# Tuning a minibinder against a DIX domain

A glutamate sits at the center of a short, acidic loop on our target, a DIX domain-containing protein from Bilateria. The strands on either side mix hydrophobic side chains with positively charged ones.

Target sequence: MGETKVIYHLDEQETPYLVKISVPAASVTLSDLKNALKKPNYKFFFKSMDDDFGVVKEEITDDNAKLPCYNGRVVCWLERDDPVKIHD

The starting minibinder, 91 residues long: SNREMYVRLARLGVEVDKEKGLDWFEESEYEEVMRKLENGEKLTEMDLIIQKAAAFQALLEVDNAEEIYEEIKDPSMKKVAQEAIEAKKNQ

Predicted structure:
Amino acid sequence: MGETKVIYHLDEQETPYLVKISVPAASVTLSDLKNALKKPNYKFFFKSMDDDFGVVKEEITDDNAKLPCYNGRVVCWLERDDPVKIHD
Amino acid sequence: SNREMYVRLARLGVEVDKEKGLDWFEESEYEEVMRKLENGEKLTEMDLIIQKAAAFQALLEVDNAEEIYEEIKDPSMKKVAQEAIEAKKNQ
């Protein structure tokens, strides 16, 4: 039981990537995910359940925060947080 | 047919996952999706996510992804193939 399955969407890509992290789902944190993906300069948004809107995306920034997990799976979206951008 | 190609791509993705030891999902989850695809049964939302990701990975591994892209008729799967071709350019 020492693993967490992650479904993540990179940038504008609609089709997700799949990865497993060797950390129990009950314990997995943003730090664990960052170490597994090694995607610096990204914001991380996670699937969250809202009573009014259903599934929404919640940004998590605290490296120690436990990740929302549903049926042993973390669903998230990565958006580039690059301060240098080309606007053309 | 395009359905037959679609099933073959998803199956290839499952085989690559097994061969490289990535173990993204349980084998039973892949086999259930493959069974549904082969039998023409409706996929759940999670089944569809798994199937699309498997097809995407298969297209990352093959040399003829652009030829396969041109043969795909289903708009959703054509988007998957388009994204795989773009991802290969960034490798």

Each step mutates the current lead, meaning the best binder so far. All structures and binding changes here are computed predictions, not laboratory measurements.

## Step 1: What do Ala53Ile and Glu83Tyr do?

Prediction: A large loss against the starting design.

Originally, binder Ala53 rests against target Leu18, while binder Glu83 hydrogen-bonds to the backbone of target Glu14 and Thr15. The mutant cannot be placed reliably on the target. Crowding or lost hydrogen bonds could be responsible.

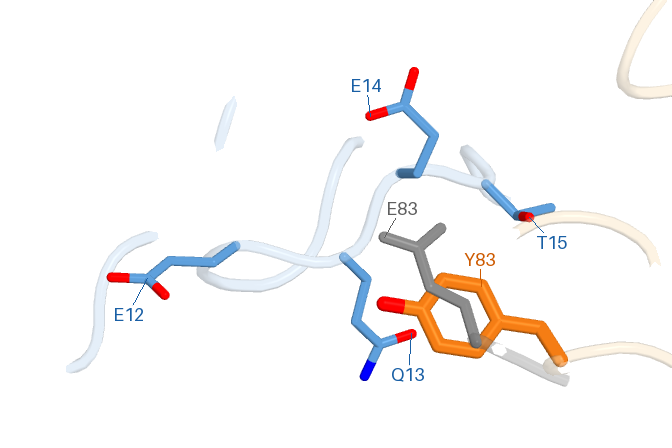
Glu83Tyr, with the old side chain gray, the new one orange, and target Glu12 through Thr15 blue. In every panel, a dashed line is a polar contact in that particular model; a bond that most other predictions lack is treated as absent in the text.

## Step 2: How do Glu4Lys and Glu83Asp fare?

Prediction: The pair is advantageous and is carried forward.

Binder position 4 has no consistent contact before or after. The shorter Asp83 keeps hydrogen bonds to target Thr15 but releases Gln13 and Glu14. The binder also shifts, gaining backbone hydrogen bonds to target Lys5 and Lys20 and a salt bridge from its Lys52 to target Glu14. Either mutation might drive this.

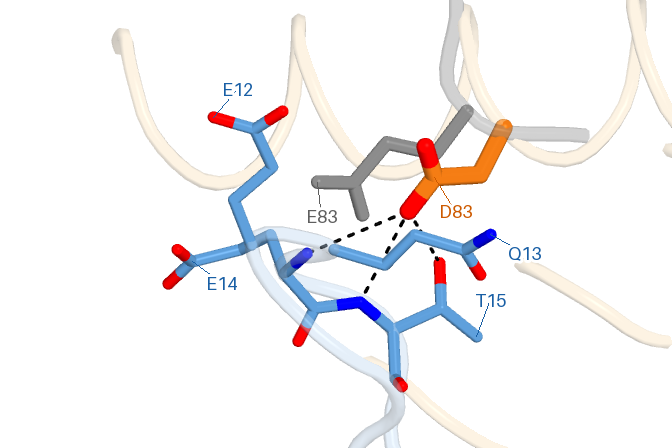
Glu83Asp beside target Glu12 through Thr15.

## Step 3: What happens with Asp83Glu?

Prediction: The reversal is expected to enhance affinity, giving a new lead.

Glutamate's extra reach probably helps, as it recovers packing against target Gln13 and Glu14 and the bond to Glu14's backbone. Binder Lys79 also gains a hydrogen bond to target Glu12's backbone. Only Glu4Lys now separates the lead from the start, so that mutation appears useful, though no direct contact explains why.

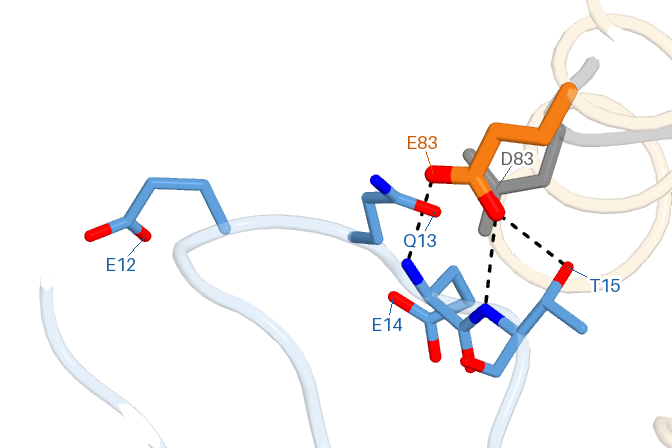
Asp83Glu beside target Glu12 through Thr15.

## Step 4: What about Ala10Phe and Lys79Arg?

Prediction: A gain, and both mutations join the lead.

Binder position 10 makes no lasting contact with either side chain. Arg79, like the lysine, lies against target Glu14 and bonds to the backbone of Glu12. Arginine's broad charged group may suit this acidic loop, but the similar contacts leave the cause open.

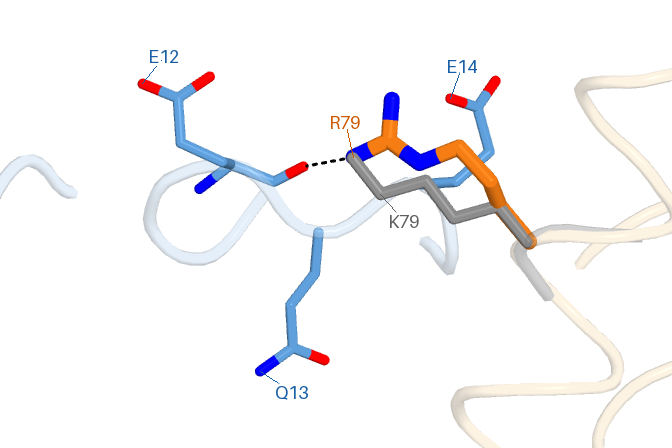
Lys79Arg near target Glu12, Gln13 and Glu14.

## Step 5: How do Lys52Leu and Arg79Glu compare?

Prediction: They are expected to reduce affinity sharply.

Leu52 still touches target Pro16 but cannot form the salt bridge to Glu14. Glu79 loses the hydrogen bond to target Glu12 and puts negative charge beside Glu14. Removing positive charges next to an acidic loop is a plausible cause, though each mutation's share is unknown.

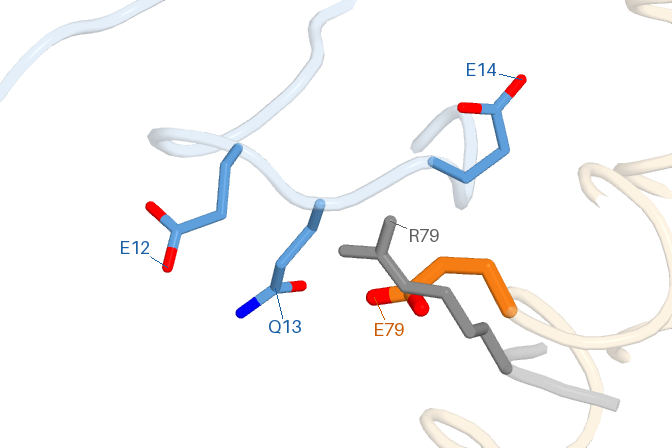
Arg79Glu near target Glu12, Gln13 and Glu14.

## Step 6: What follows from Ile49Arg and Arg79His?

Prediction: The combination is severely damaging.

In the current lead, Ile49 nestles against target Ile7, His9 and Pro16. The mutant has no dependable binding geometry. Arginine may fit poorly on that largely nonpolar patch, and histidine at binder position 79 may fall short of target Glu12.

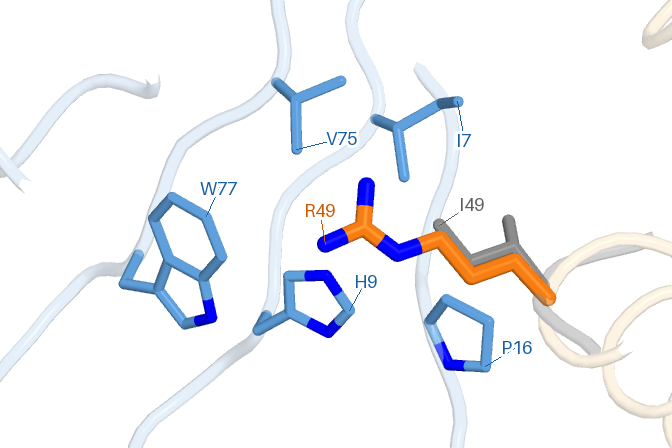
Ile49Arg, overlaid on the earlier design's pose, near target Ile7, His9 and Pro16.

## Step 7: What does Trp24Asp do?

Prediction: A loss, so the lead stands.

Binder Trp24 spreads across target Leu18, Val19 and Lys20, whereas aspartate retains only the Leu18 contact. It adds a backbone hydrogen bond to target Lys5, and binder Glu45 pairs with target Lys47. These polar contacts apparently cannot replace the large ring's packing.

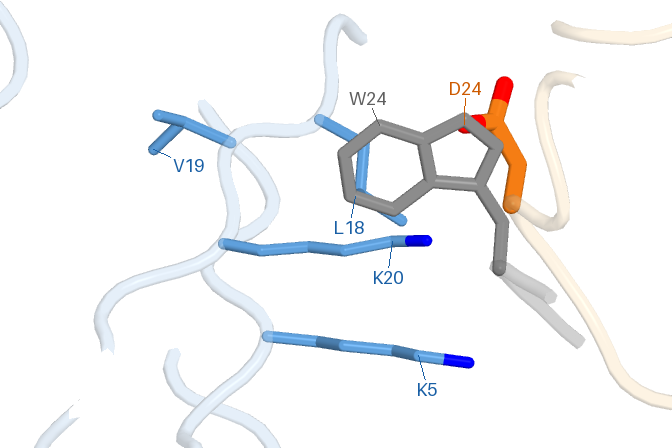
Trp24Asp with target Lys5, Leu18, Val19 and Lys20.

## Step 8: How do Asp23Asn and Glu83Arg fare?

Prediction: Expected affinity falls steeply.

In the lead, Asp23 uses its backbone to bond with target Lys5, which asparagine could also do. Arginine, however, cannot accept hydrogen bonds as binder Glu83 can. That makes Glu83Arg the likelier cause, but the mutations come together and the mutant's placement is too uncertain to check.

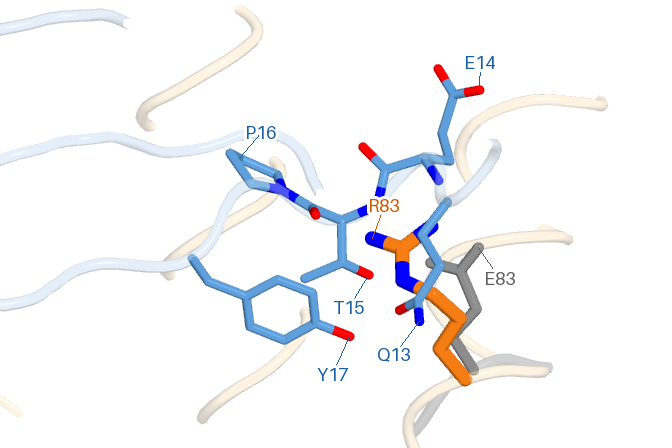
Glu83Arg, overlaid on the earlier design's pose, beside target Gln13 through Tyr17.

## Step 9: What is the effect of Ile49Val?

Prediction: It is tolerated, with little change, and the lead keeps isoleucine.

Valine, one carbon smaller, holds on to target Ile7 and Pro16 but lets go of His9. Binder Arg79 also loses its hydrogen bond to target Glu12. Neither lost contact seems essential.

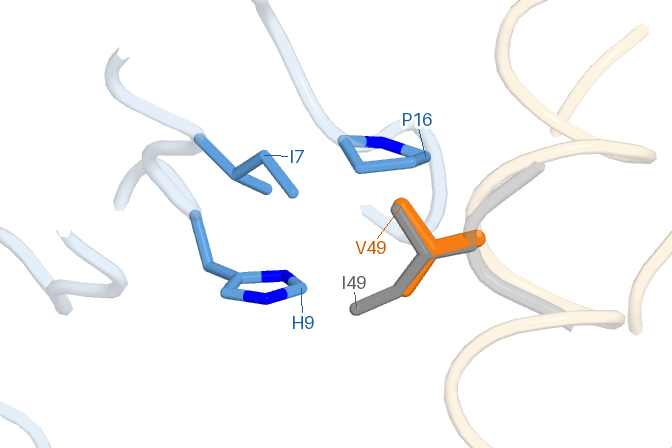
Ile49Val against target Ile7, His9 and Pro16.

## Step 10: What about Leu22Val and Ile49Leu?

Prediction: The pair is roughly neutral and is not kept.

Leu49 touches only target Pro16, and Val22 gives up a backbone hydrogen bond to target Lys20. Adjustments nearby may compensate: binder Asp23 switches its backbone bond from target Lys5 to Lys20, and binder Trp24 gains contacts with target Lys5 and Val6.

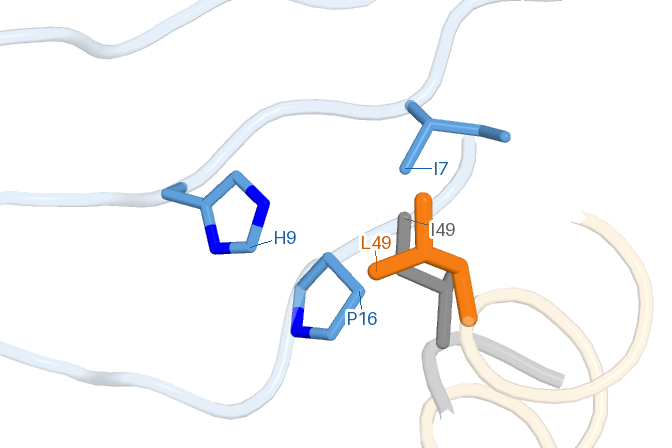
Ile49Leu with target Ile7, His9 and Pro16.

## Step 11: What do Glu45Asp and Phe56His do?

Prediction: Together they are advantageous, and this design becomes the lead.

Binder position 45 has no stable target partner in either form. Binder Phe56 lies against target Thr15 and Tyr17, while histidine keeps only Thr15. A smaller, more polar ring may suit the loop's edge, but the contacts do not explain the gain.

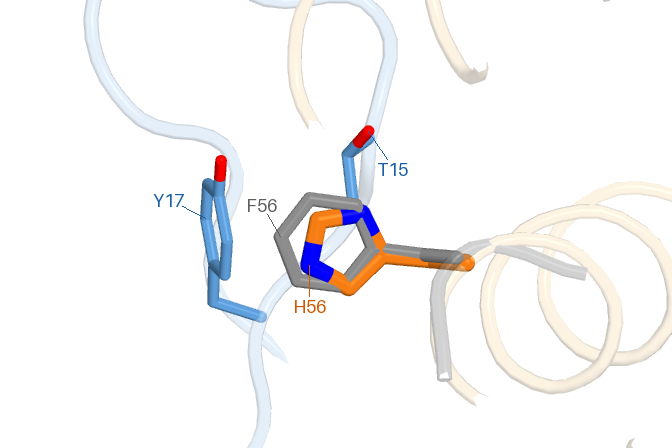
Phe56His near target Thr15 and Tyr17.

## Step 12: How do Val80Ile and Glu83Tyr compare?

Prediction: A large loss.

The lead's Val80 and Glu83 both sit against target Glu14, and no convincing complex emerges for the mutant. Added bulk and the missing carboxylate could both disturb the fit. As in step 1, the tyrosine's effect cannot be separated from its companion's.

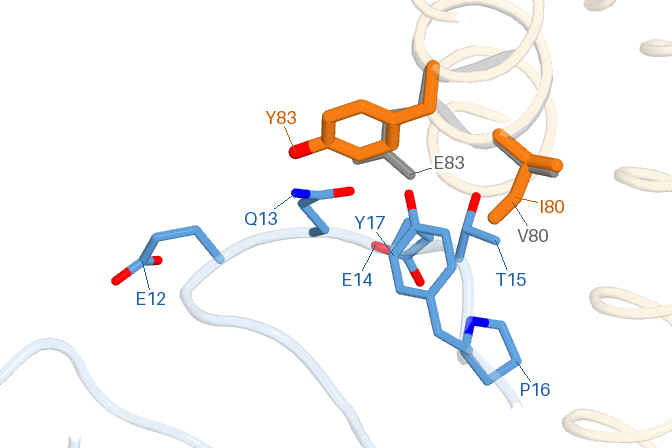
Glu83Tyr and Val80Ile, overlaid on the earlier design's pose, beside target Glu12 through Tyr17.

## Step 13: What happens with Trp24Val and Val80Ser?

Prediction: These mutations are expected to reduce affinity greatly.

The lead's Trp24 covers target Lys5, Leu18, Val19 and Lys20, while its Val80 meets target Glu14. Shrinking both probably removes packing from the strands and the loop at once, although the mutant's position is too uncertain to read contacts from.

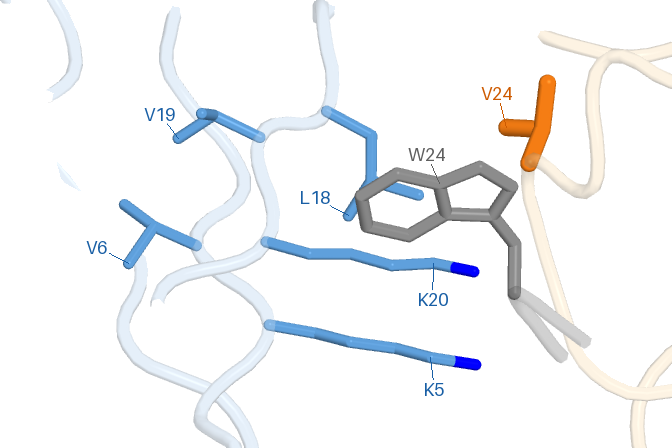
Trp24Val with target Lys5, Val6 and Leu18 through Lys20.

## Step 14: How do Leu22Phe and Phe25Leu fare?

Prediction: The exchange is damaging.

Leu25 loses the phenylalanine's contacts with target Ile7 and Leu18. Phe22 merely grazes target Lys20, without the earlier backbone bond. Binder Trp24 picks up new contacts, apparently not enough. Since step 10 tolerates losing the same bond, the missing ring at binder position 25 is the stronger suspect.

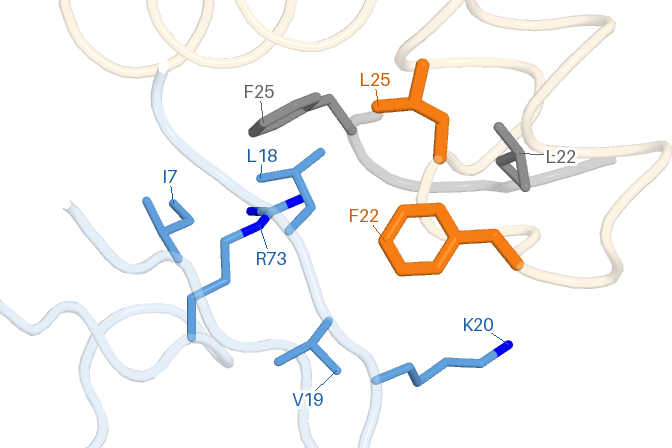
Phe25Leu and Leu22Phe near target Ile7, Leu18 through Lys20, and Arg73.

## Step 15: What about Phe25Met and Met46Tyr?

Prediction: A heavy loss relative to the current lead.

Tyr46 preserves packing against target Ile7 and Arg73 and adds a hydrogen bond to Arg73. Met25, though, leaves target Ile7 and Leu18 and only brushes Lys5, while binder Leu22, Trp24 and Ile49 also shed contacts. Poorer packing probably outweighs the new bond, and either mutation could contribute.

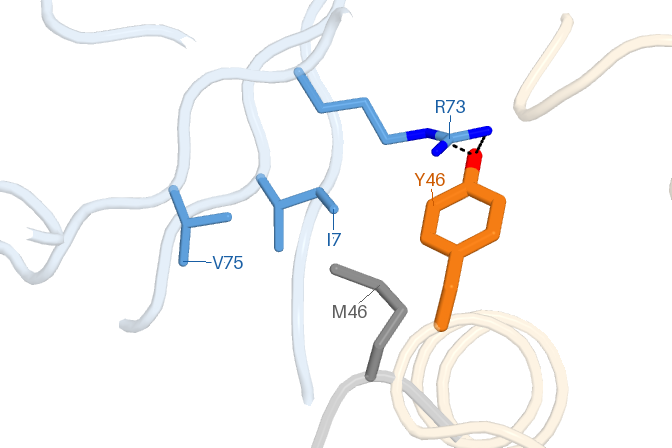
Met46Tyr near target Ile7, Arg73 and Val75.

## Step 16: What does Glu83Phe do?

Prediction: This mutation alone is strongly damaging.

Phenylalanine still touches target Gln13 but makes none of glutamate's hydrogen bonds to Glu14 and Thr15. Binder Phe25, Met46 and Lys52 lose packing too, despite a new salt bridge from binder Asp23 to target Lys20. The glutamate's bonds likely help hold the whole interface in place.

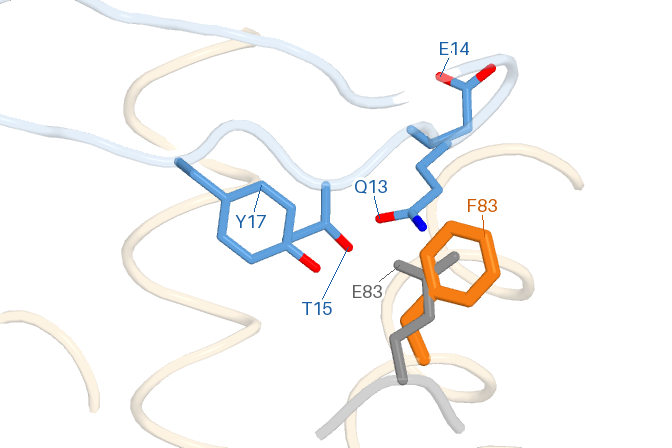
Glu83Phe beside target Gln13, Glu14, Thr15 and Tyr17.

## What this target wants

The best design comes from step 11 and shows a large predicted gain over the start, with a confidently modelled interface. It carries Glu4Lys, Ala10Phe, Glu45Asp, Phe56His and Lys79Arg.

Final sequence: SNRKMYVRLFRLGVEVDKEKGLDWFEESEYEEVMRKLENGEKLTDMDLIIQKAAAHQALLEVDNAEEIYEEIKDPSMKRVAQEAIEAKKNQ

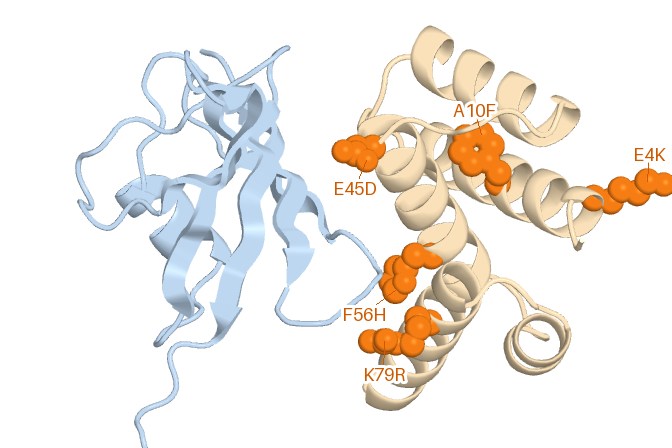
The final complex, with the target pale blue, the binder pale orange, and side chains that differ from the start as orange spheres.

At the target's acidic loop, the predictions favor glutamate at binder position 83. An acid can suit this loop, probably because it accepts hydrogen bonds from the backbone of target Glu14 and Thr15. Aspartate does less well, and every design with an aromatic residue or arginine there does far worse. Around target Glu14, the favored arrangement has positive charges at binder positions 52 and 79 and a compact valine at 80, with histidine accepted at 56 beside target Thr15.

On the target's strands, the predictions favor aromatic packing by binder Trp24 and Phe25, supported by Met46 and a branched hydrophobic residue at 49, where isoleucine, valine and leucine all appear to fit. They argue against shrinking Trp24 or making position 83 bulky. On the less direct evidence of paired mutations, they also discourage removing the ring at 25, putting a charge at 49, or stripping the positive charges that face the acidic loop.